Interviewer: The target is the bacterial cold shock protein CspA: MAIGTVKWFNPVKGFGFITPDEGGSDAFVHISAVERAGLSTLQEGQRVNYELQPGRNGKSSAENLSVSE

The starting binder is a nanobody: QVQLVESGGALVQPGGSLRLSCAASGRTFDIVIFRWYRQAPGKEREWVAYILLILDWPLYEDSVKGRFTISRDDARNTVYLQMNSLKPEDTAVYYCAAEEGRSRYSETYWGQGTQVTVSS

Predicted structure:
């Protein structure tokens, strides 16, 4: 489980990125993961908990989101 | 700049199959999603399938699940849509789209479309 801050999220395009608290590359987040968490969108600066799923070319995706304090 | 070229559209009978291709060229490194849309005459453009490139995860609109498969060939920068068990209601112009993920304002790139007609 990781913690991070929403860097930006575009609900029209259906994706965005989260800046991890512990550093490293930004995590990609797709609107499907947002909807599975019971949310309609994410706001820039919103704090979230998530599971980081390693992806291709050293990139990572955020899954199992929840809102954090 | 990213350029997308669709191909493979044709006239087929109900129950037939087609494979559409979307060849991407240019600066493709920052593309995070490829999508297929379709637009039937007199209707709004609707999504069909997309693939999340970071995780290689396909997603499908309910009416095409089990019949359509999206896939990709990284070596050729090409995304495919395999369409099986085609029905007359699948008749549409099919568009490929690519989403760049560098910023919230990054462009969506569109192809010109390829016509699929399902008719006896």
């Amino acid at each position: 489980m990781a913690i991070g801050t929403v860097k930006w999220f575009n609900p029209v395009k259906g994706f965005g990125f989260i800046t991890p608290d512990e550093g490293g590359s930004d995590a990609f987040v797709h609107i499907s993961a947002v909807e599975r968490a019971g949310l309609s969108t994410l706001q820039e600066g919103q704090r979230v908990n998530y599971e980081l799923q390693p992806g291709r070319n050293g990139k990572s995706s955020a899954e199992n989101l929840s809102v954090s304090e | 700049q990213v350029q997308l070229v669709e191909s493979g559209g044709a006239l087929v009978q109900p129950g037939g199959s087609l494979r559409l291709s979307c060849a991407a060229s240019g600066r493709t490194f920052d593309i995070v999603i490829f999508r297929w849309y379709r637009q039937a005459p007199g209707k709004e453009r609707e999504w069909v399938a997309y693939i999340l490139l970071i995780l290689d995860w396909p997603l499908y609109e309910d009416s095409v699940k089990g019949r359509f498969t999206i896939s990709r060939d990284d070596a050729r920068n090409t995304v495919y849509l395999q369409m099986n068990s085609l029905k007359p209601e699948d008749t549409a112009v099919y568009y490929c789209a690519a989403e760049e993920g560098r910023s919230r304002y990054s462009e969506t790139y569109w192809g010109q479309g390829t016509q699929v007609t399902v008719s006896s």

Where do they meet?

Designer: Mostly on the target's strands, which expose the aromatic residues W8, F9, F15, F17, F28 and H30, with charged residues such as K13, R56, K59 and E63 nearby. All structures and binding outcomes here are predictions, with no affinity measurements behind them. Numbering is sequential along each chain and follows no antibody scheme. Each trial is compared with the reference, the best design so far.

Interviewer: What does G101L do in the binder's CDR3?

Designer: Computed binding goes down sharply. The glycine only grazes target W8, F15 and F17, and with leucine the complex cannot be modelled reliably. Possibly there is no room for a side chain, or the loop needs a backbone shape that glycine allows.

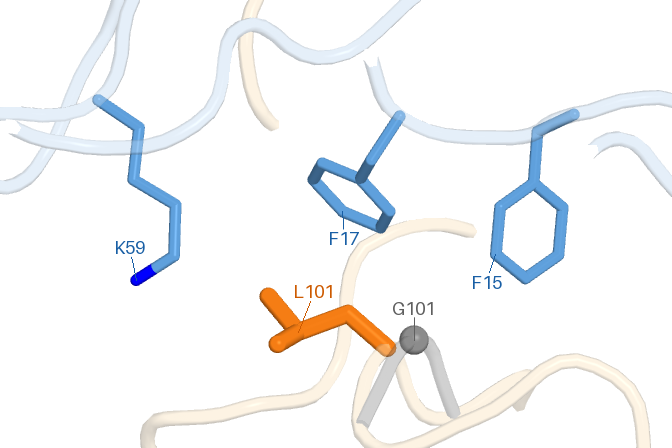
G101L near target F15, F17 and K59, with the old residue gray, the new one orange and the target's residues blue. These views use one predicted model apiece and draw its polar contacts as dashes; the description keeps to bonds found in a majority of the models.

Interviewer: And I33F+S103I, in CDR1 and CDR3?

Designer: The pair is predicted to be very damaging. Binder I33 rests against target F15 and F28, while binder S103 just brushes target W8. The variant has no dependable placement. A rigid ring may crowd the space isoleucine fills, but this trial cannot separate the swaps.

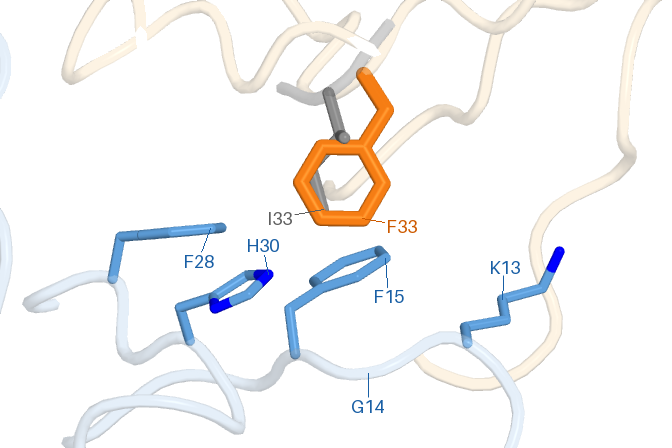
I33F with target F15, F28 and H30.

Interviewer: What about L52I in CDR2?

Designer: It is predicted to be tolerated, and the reference stays. Leucine lies against target H30, and isoleucine reaches target F28 too. Meanwhile binder I33 loses F28, and binder L55 loses target Q53 and S61, so the changes may cancel.

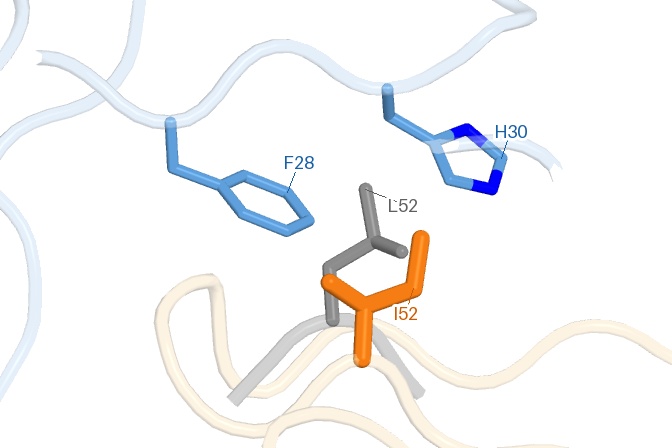
L52I beside target F28 and H30.

Interviewer: How does L55T+W57R fare in the same loop?

Designer: Computed binding holds about level, so neither is kept. Binder L55 contacts target Q53 and S61, whereas the shorter threonine hardly reaches S61. At binder position 57, tryptophan's contact with target E63 gives way to an arginine hydrogen bond with target S32, perhaps offset by the like charge of target R36 nearby.

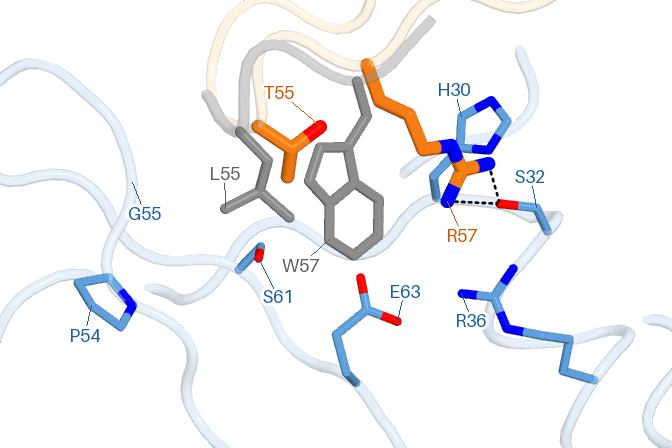
L55T+W57R with target S32, R36, S61 and E63.

Interviewer: What happens with E107P in CDR3?

Designer: It brings a predicted gain and becomes the reference. Both residues only skim target K13, so direct contact explains little. Binder E99 now lies against that lysine as well as forming a salt bridge, while binder T108 loses its hydrogen bond to it. Proline restricts the backbone and may steady a useful loop shape.

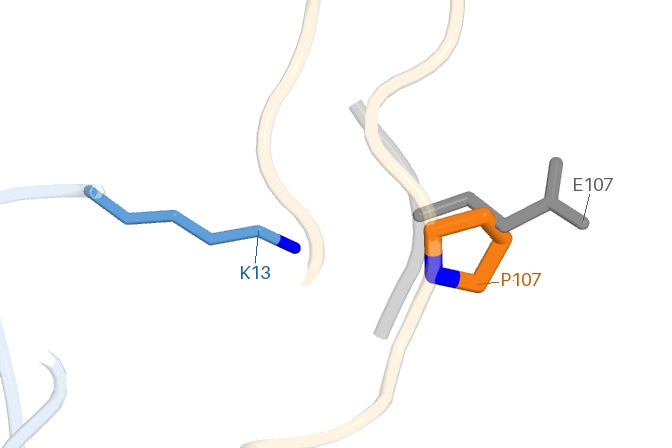
E107P near target K13.

Interviewer: And F29D in CDR1?

Designer: The calculation has no real preference, and phenylalanine stays. Its ring leans on target K59, which aspartate scarcely meets. Elsewhere, binder D56 gains a salt bridge to target R56 as binder R72 loses its packing there. The ring seems dispensable.

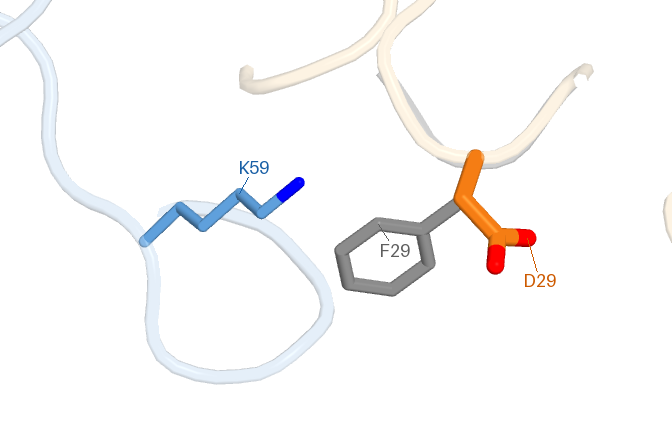
F29D beside target K59.

Interviewer: What does I33W do by itself?

Designer: This variant is expected to be a far weaker binder. Isoleucine fits against target F15 and F28, but tryptophan leaves no trustworthy model of the complex. Along with the earlier pair containing phenylalanine, this suggests too little room for an aromatic ring.

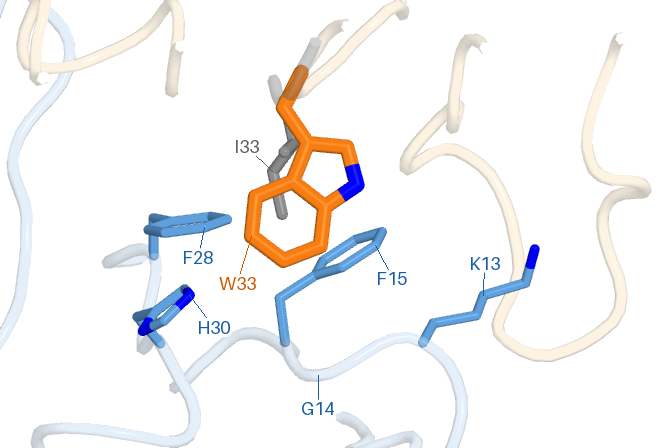
I33W with target F15, F28 and H30.

Interviewer: How about I54L in CDR2?

Designer: It is disfavored by the calculation. Isoleucine nestles against target F28, K59 and S60, and its backbone hydrogen bonds to that of target R56. Leucine retains all of this except S60, so branching close to the backbone may suit this spot better.

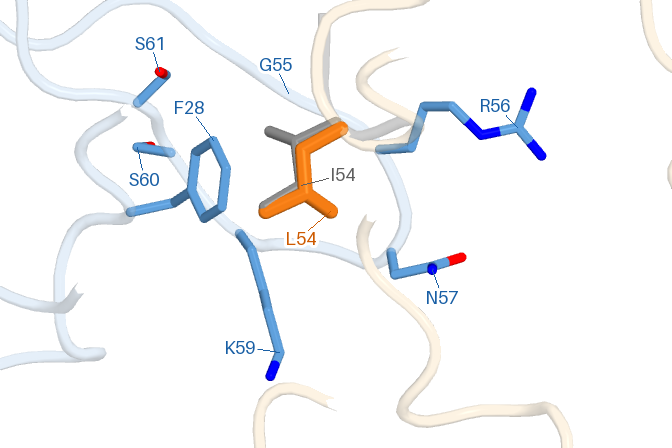
I54L among target F28, R56, K59 and S60.

Interviewer: And V32I+L55W, across CDR1 and CDR2?

Designer: That is a large predicted loss. Binder residue 32 still meets target F15 and F28, while tryptophan keeps target S61 and trades Q53 for F28. Binder Y50 gains a hydrogen bond to target H30, but the framework's R72 and D74 disengage from target R56, breaking D74's salt bridge. Added bulk may shift the binder, though neither swap can be blamed alone.

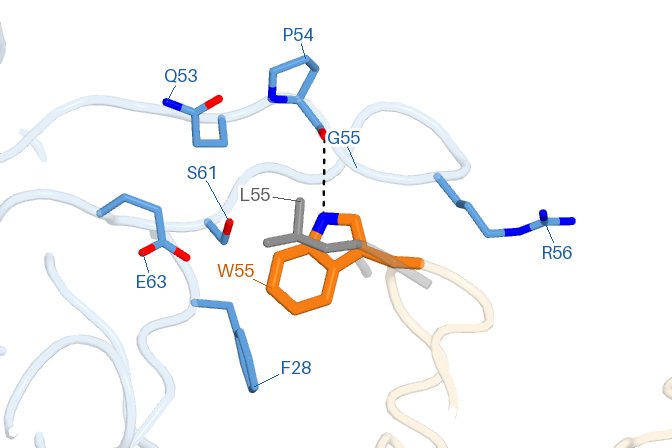
L55W with target F28, Q53, R56 and S61.

Interviewer: What comes of F34M+R104F, in CDR1 and CDR3?

Designer: Computed binding goes up, and both join E107P in the reference. Binder residue 34 has no lasting target contact in either form. At 104, phenylalanine gives up arginine's salt bridge to target E44, keeps the backbone hydrogen bond to target N10, and extends its packing from target W8 to F9 and N10. Binder D56 also settles against target R56, and binder T108 regains its bond to target K13. A ring plausibly suits this aromatic patch, but the credit belongs to the pair.

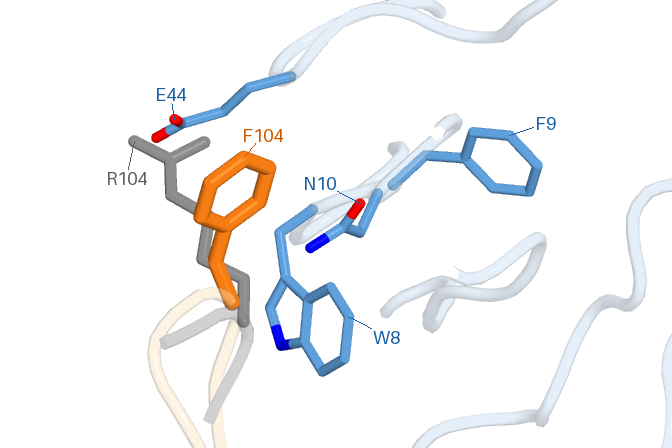
R104F with target W8, F9, N10 and E44.

Interviewer: What about V32L in CDR1?

Designer: Computed binding goes down. Leucine keeps valine's contacts with target F15 and F28 and adds F17 and K59, yet binder T108 loses its bond to target K13. A larger side chain can touch more while fitting less well, which may be the case here.

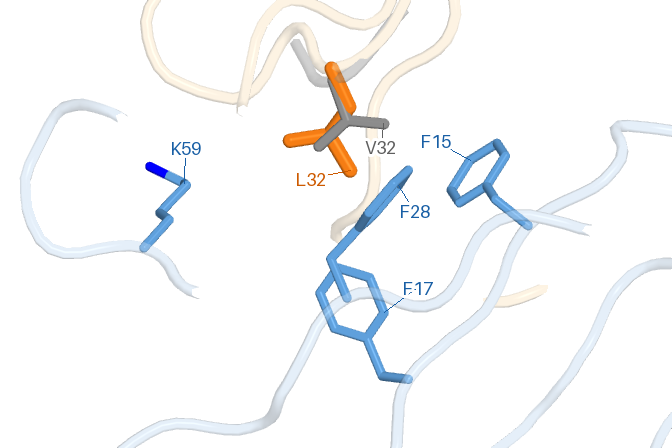
V32L among target F15, F17, F28 and K59.

Interviewer: And R102K in CDR3?

Designer: The swap is predicted to be tolerated, without displacing the reference. Both positive side chains make only glancing contact with target W8. A hydrogen bond appears between binder Y50 and target H30, with no evident benefit.

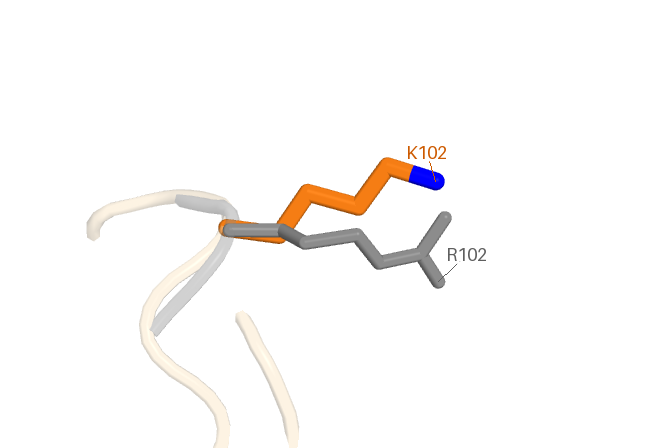
R102K, with no target residue close enough to be drawn.

Interviewer: How does F104Y compare?

Designer: It is expected to bind about equally well, so phenylalanine remains. Tyrosine covers the same target W8, F9 and N10 and keeps the backbone bond to N10. Its hydroxyl seems to add nothing.

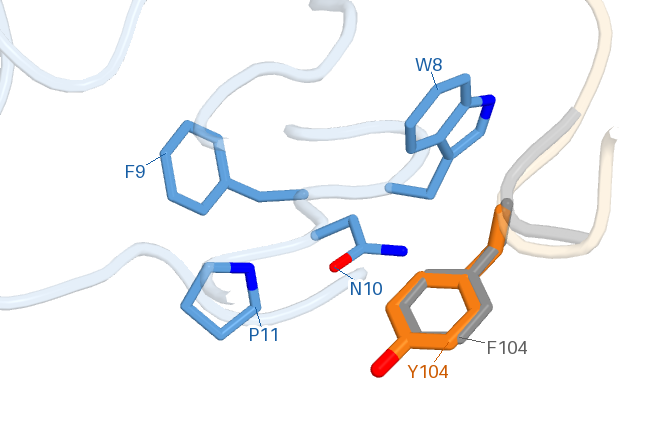
F104Y with target W8, F9, N10 and P11.

Interviewer: What does P107R do?

Designer: It is predicted to be damaging. Arginine, like proline, hardly meets target K13, but binder E99 loses its packing against that lysine and binder T108 its hydrogen bond. Since proline outranks both glutamate and arginine, backbone shape may matter more here than charge.

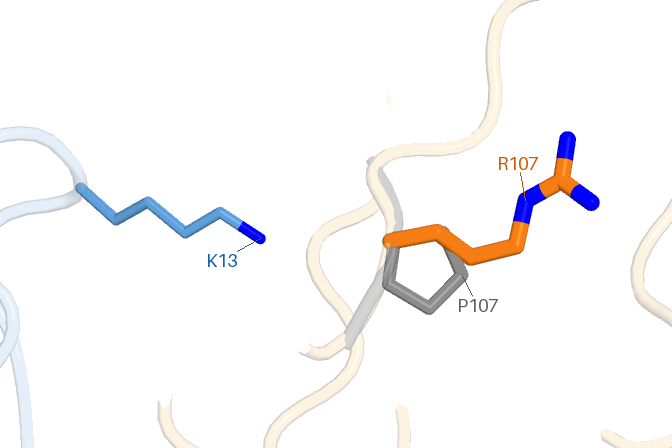
P107R near target K13.

Interviewer: And F29M in CDR1?

Designer: Computed binding is essentially unchanged, and the swap is not kept. A backbone hydrogen bond to target K59 gives way to a faint contact, again suggesting an undemanding position.

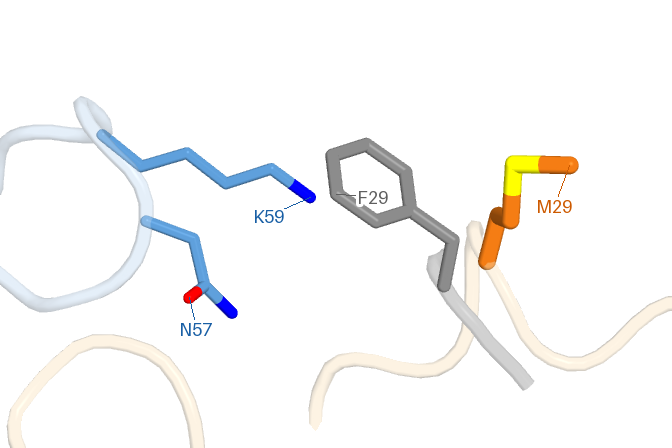
F29M near target N57 and K59.

Interviewer: What about L55Q in CDR2?

Designer: It is strongly favored by the calculation and becomes the reference. In the preceding reference, leucine rests only against target S61. Glutamine keeps that contact, reaches target F28 and hydrogen bonds to target E63. Its slim chain and amide tip appear to suit a spot where aromatic and polar surfaces meet.

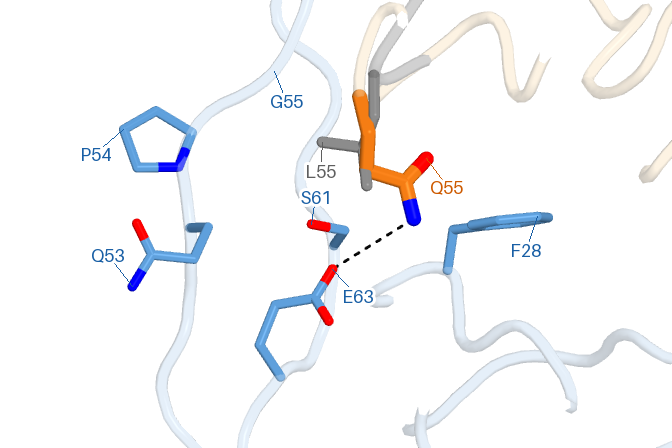
L55Q with target F28, S61 and E63.

Interviewer: Which design ranks highest overall?

Designer: The one carrying F34M+L55Q+R104F+E107P, expected to be a far stronger binder than the start, with a confidently modelled interface: QVQLVESGGALVQPGGSLRLSCAASGRTFDIVIMRWYRQAPGKEREWVAYILLIQDWPLYEDSVKGRFTISRDDARNTVYLQMNSLKPEDTAVYYCAAEEGRSFYSPTYWGQGTQVTVSS

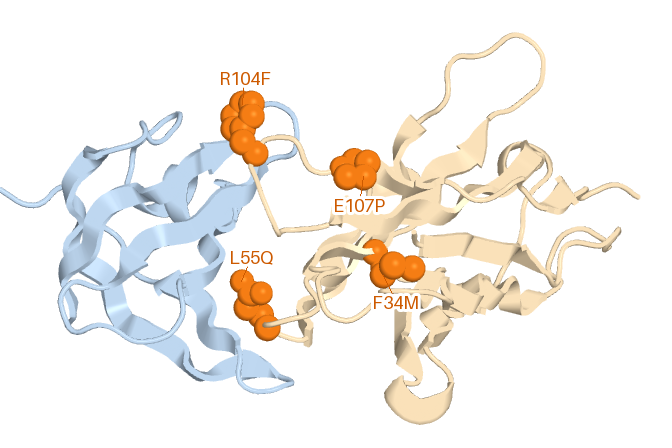
The whole final complex, with the target pale blue, the binder pale orange and side chains that differ from the start as orange spheres.

Interviewer: So what does this target want from a binder?

Designer: The predictions favor compact, branched hydrophobic residues at the center: binder V32 and I33 against target F15 and F28, and binder I54 against target F28, K59 and S60. Around them, they favor glutamine at binder 55 to reach target E63, proline at binder 107, and phenylalanine or tyrosine at binder 104 over target W8 and F9, though those rings appear only alongside binder M34.

The favored design also holds target K13 through binder R35, E99, S106 and T108, target R56 through binder D56, D74 and the I54 backbone, and target H30 through binder Y50 and L52. Binder positions 29, 52 and 102 accept the swaps tried.

The calculation argues against replacing binder G101, V32 or I54 with leucine, against tryptophan at 33 or arginine at 107, and against the bulkier pairs I33F+S103I and V32I+L55W. On this aromatic face, predicted binding seems to depend more on side-chain shape than on added hydrophobic bulk.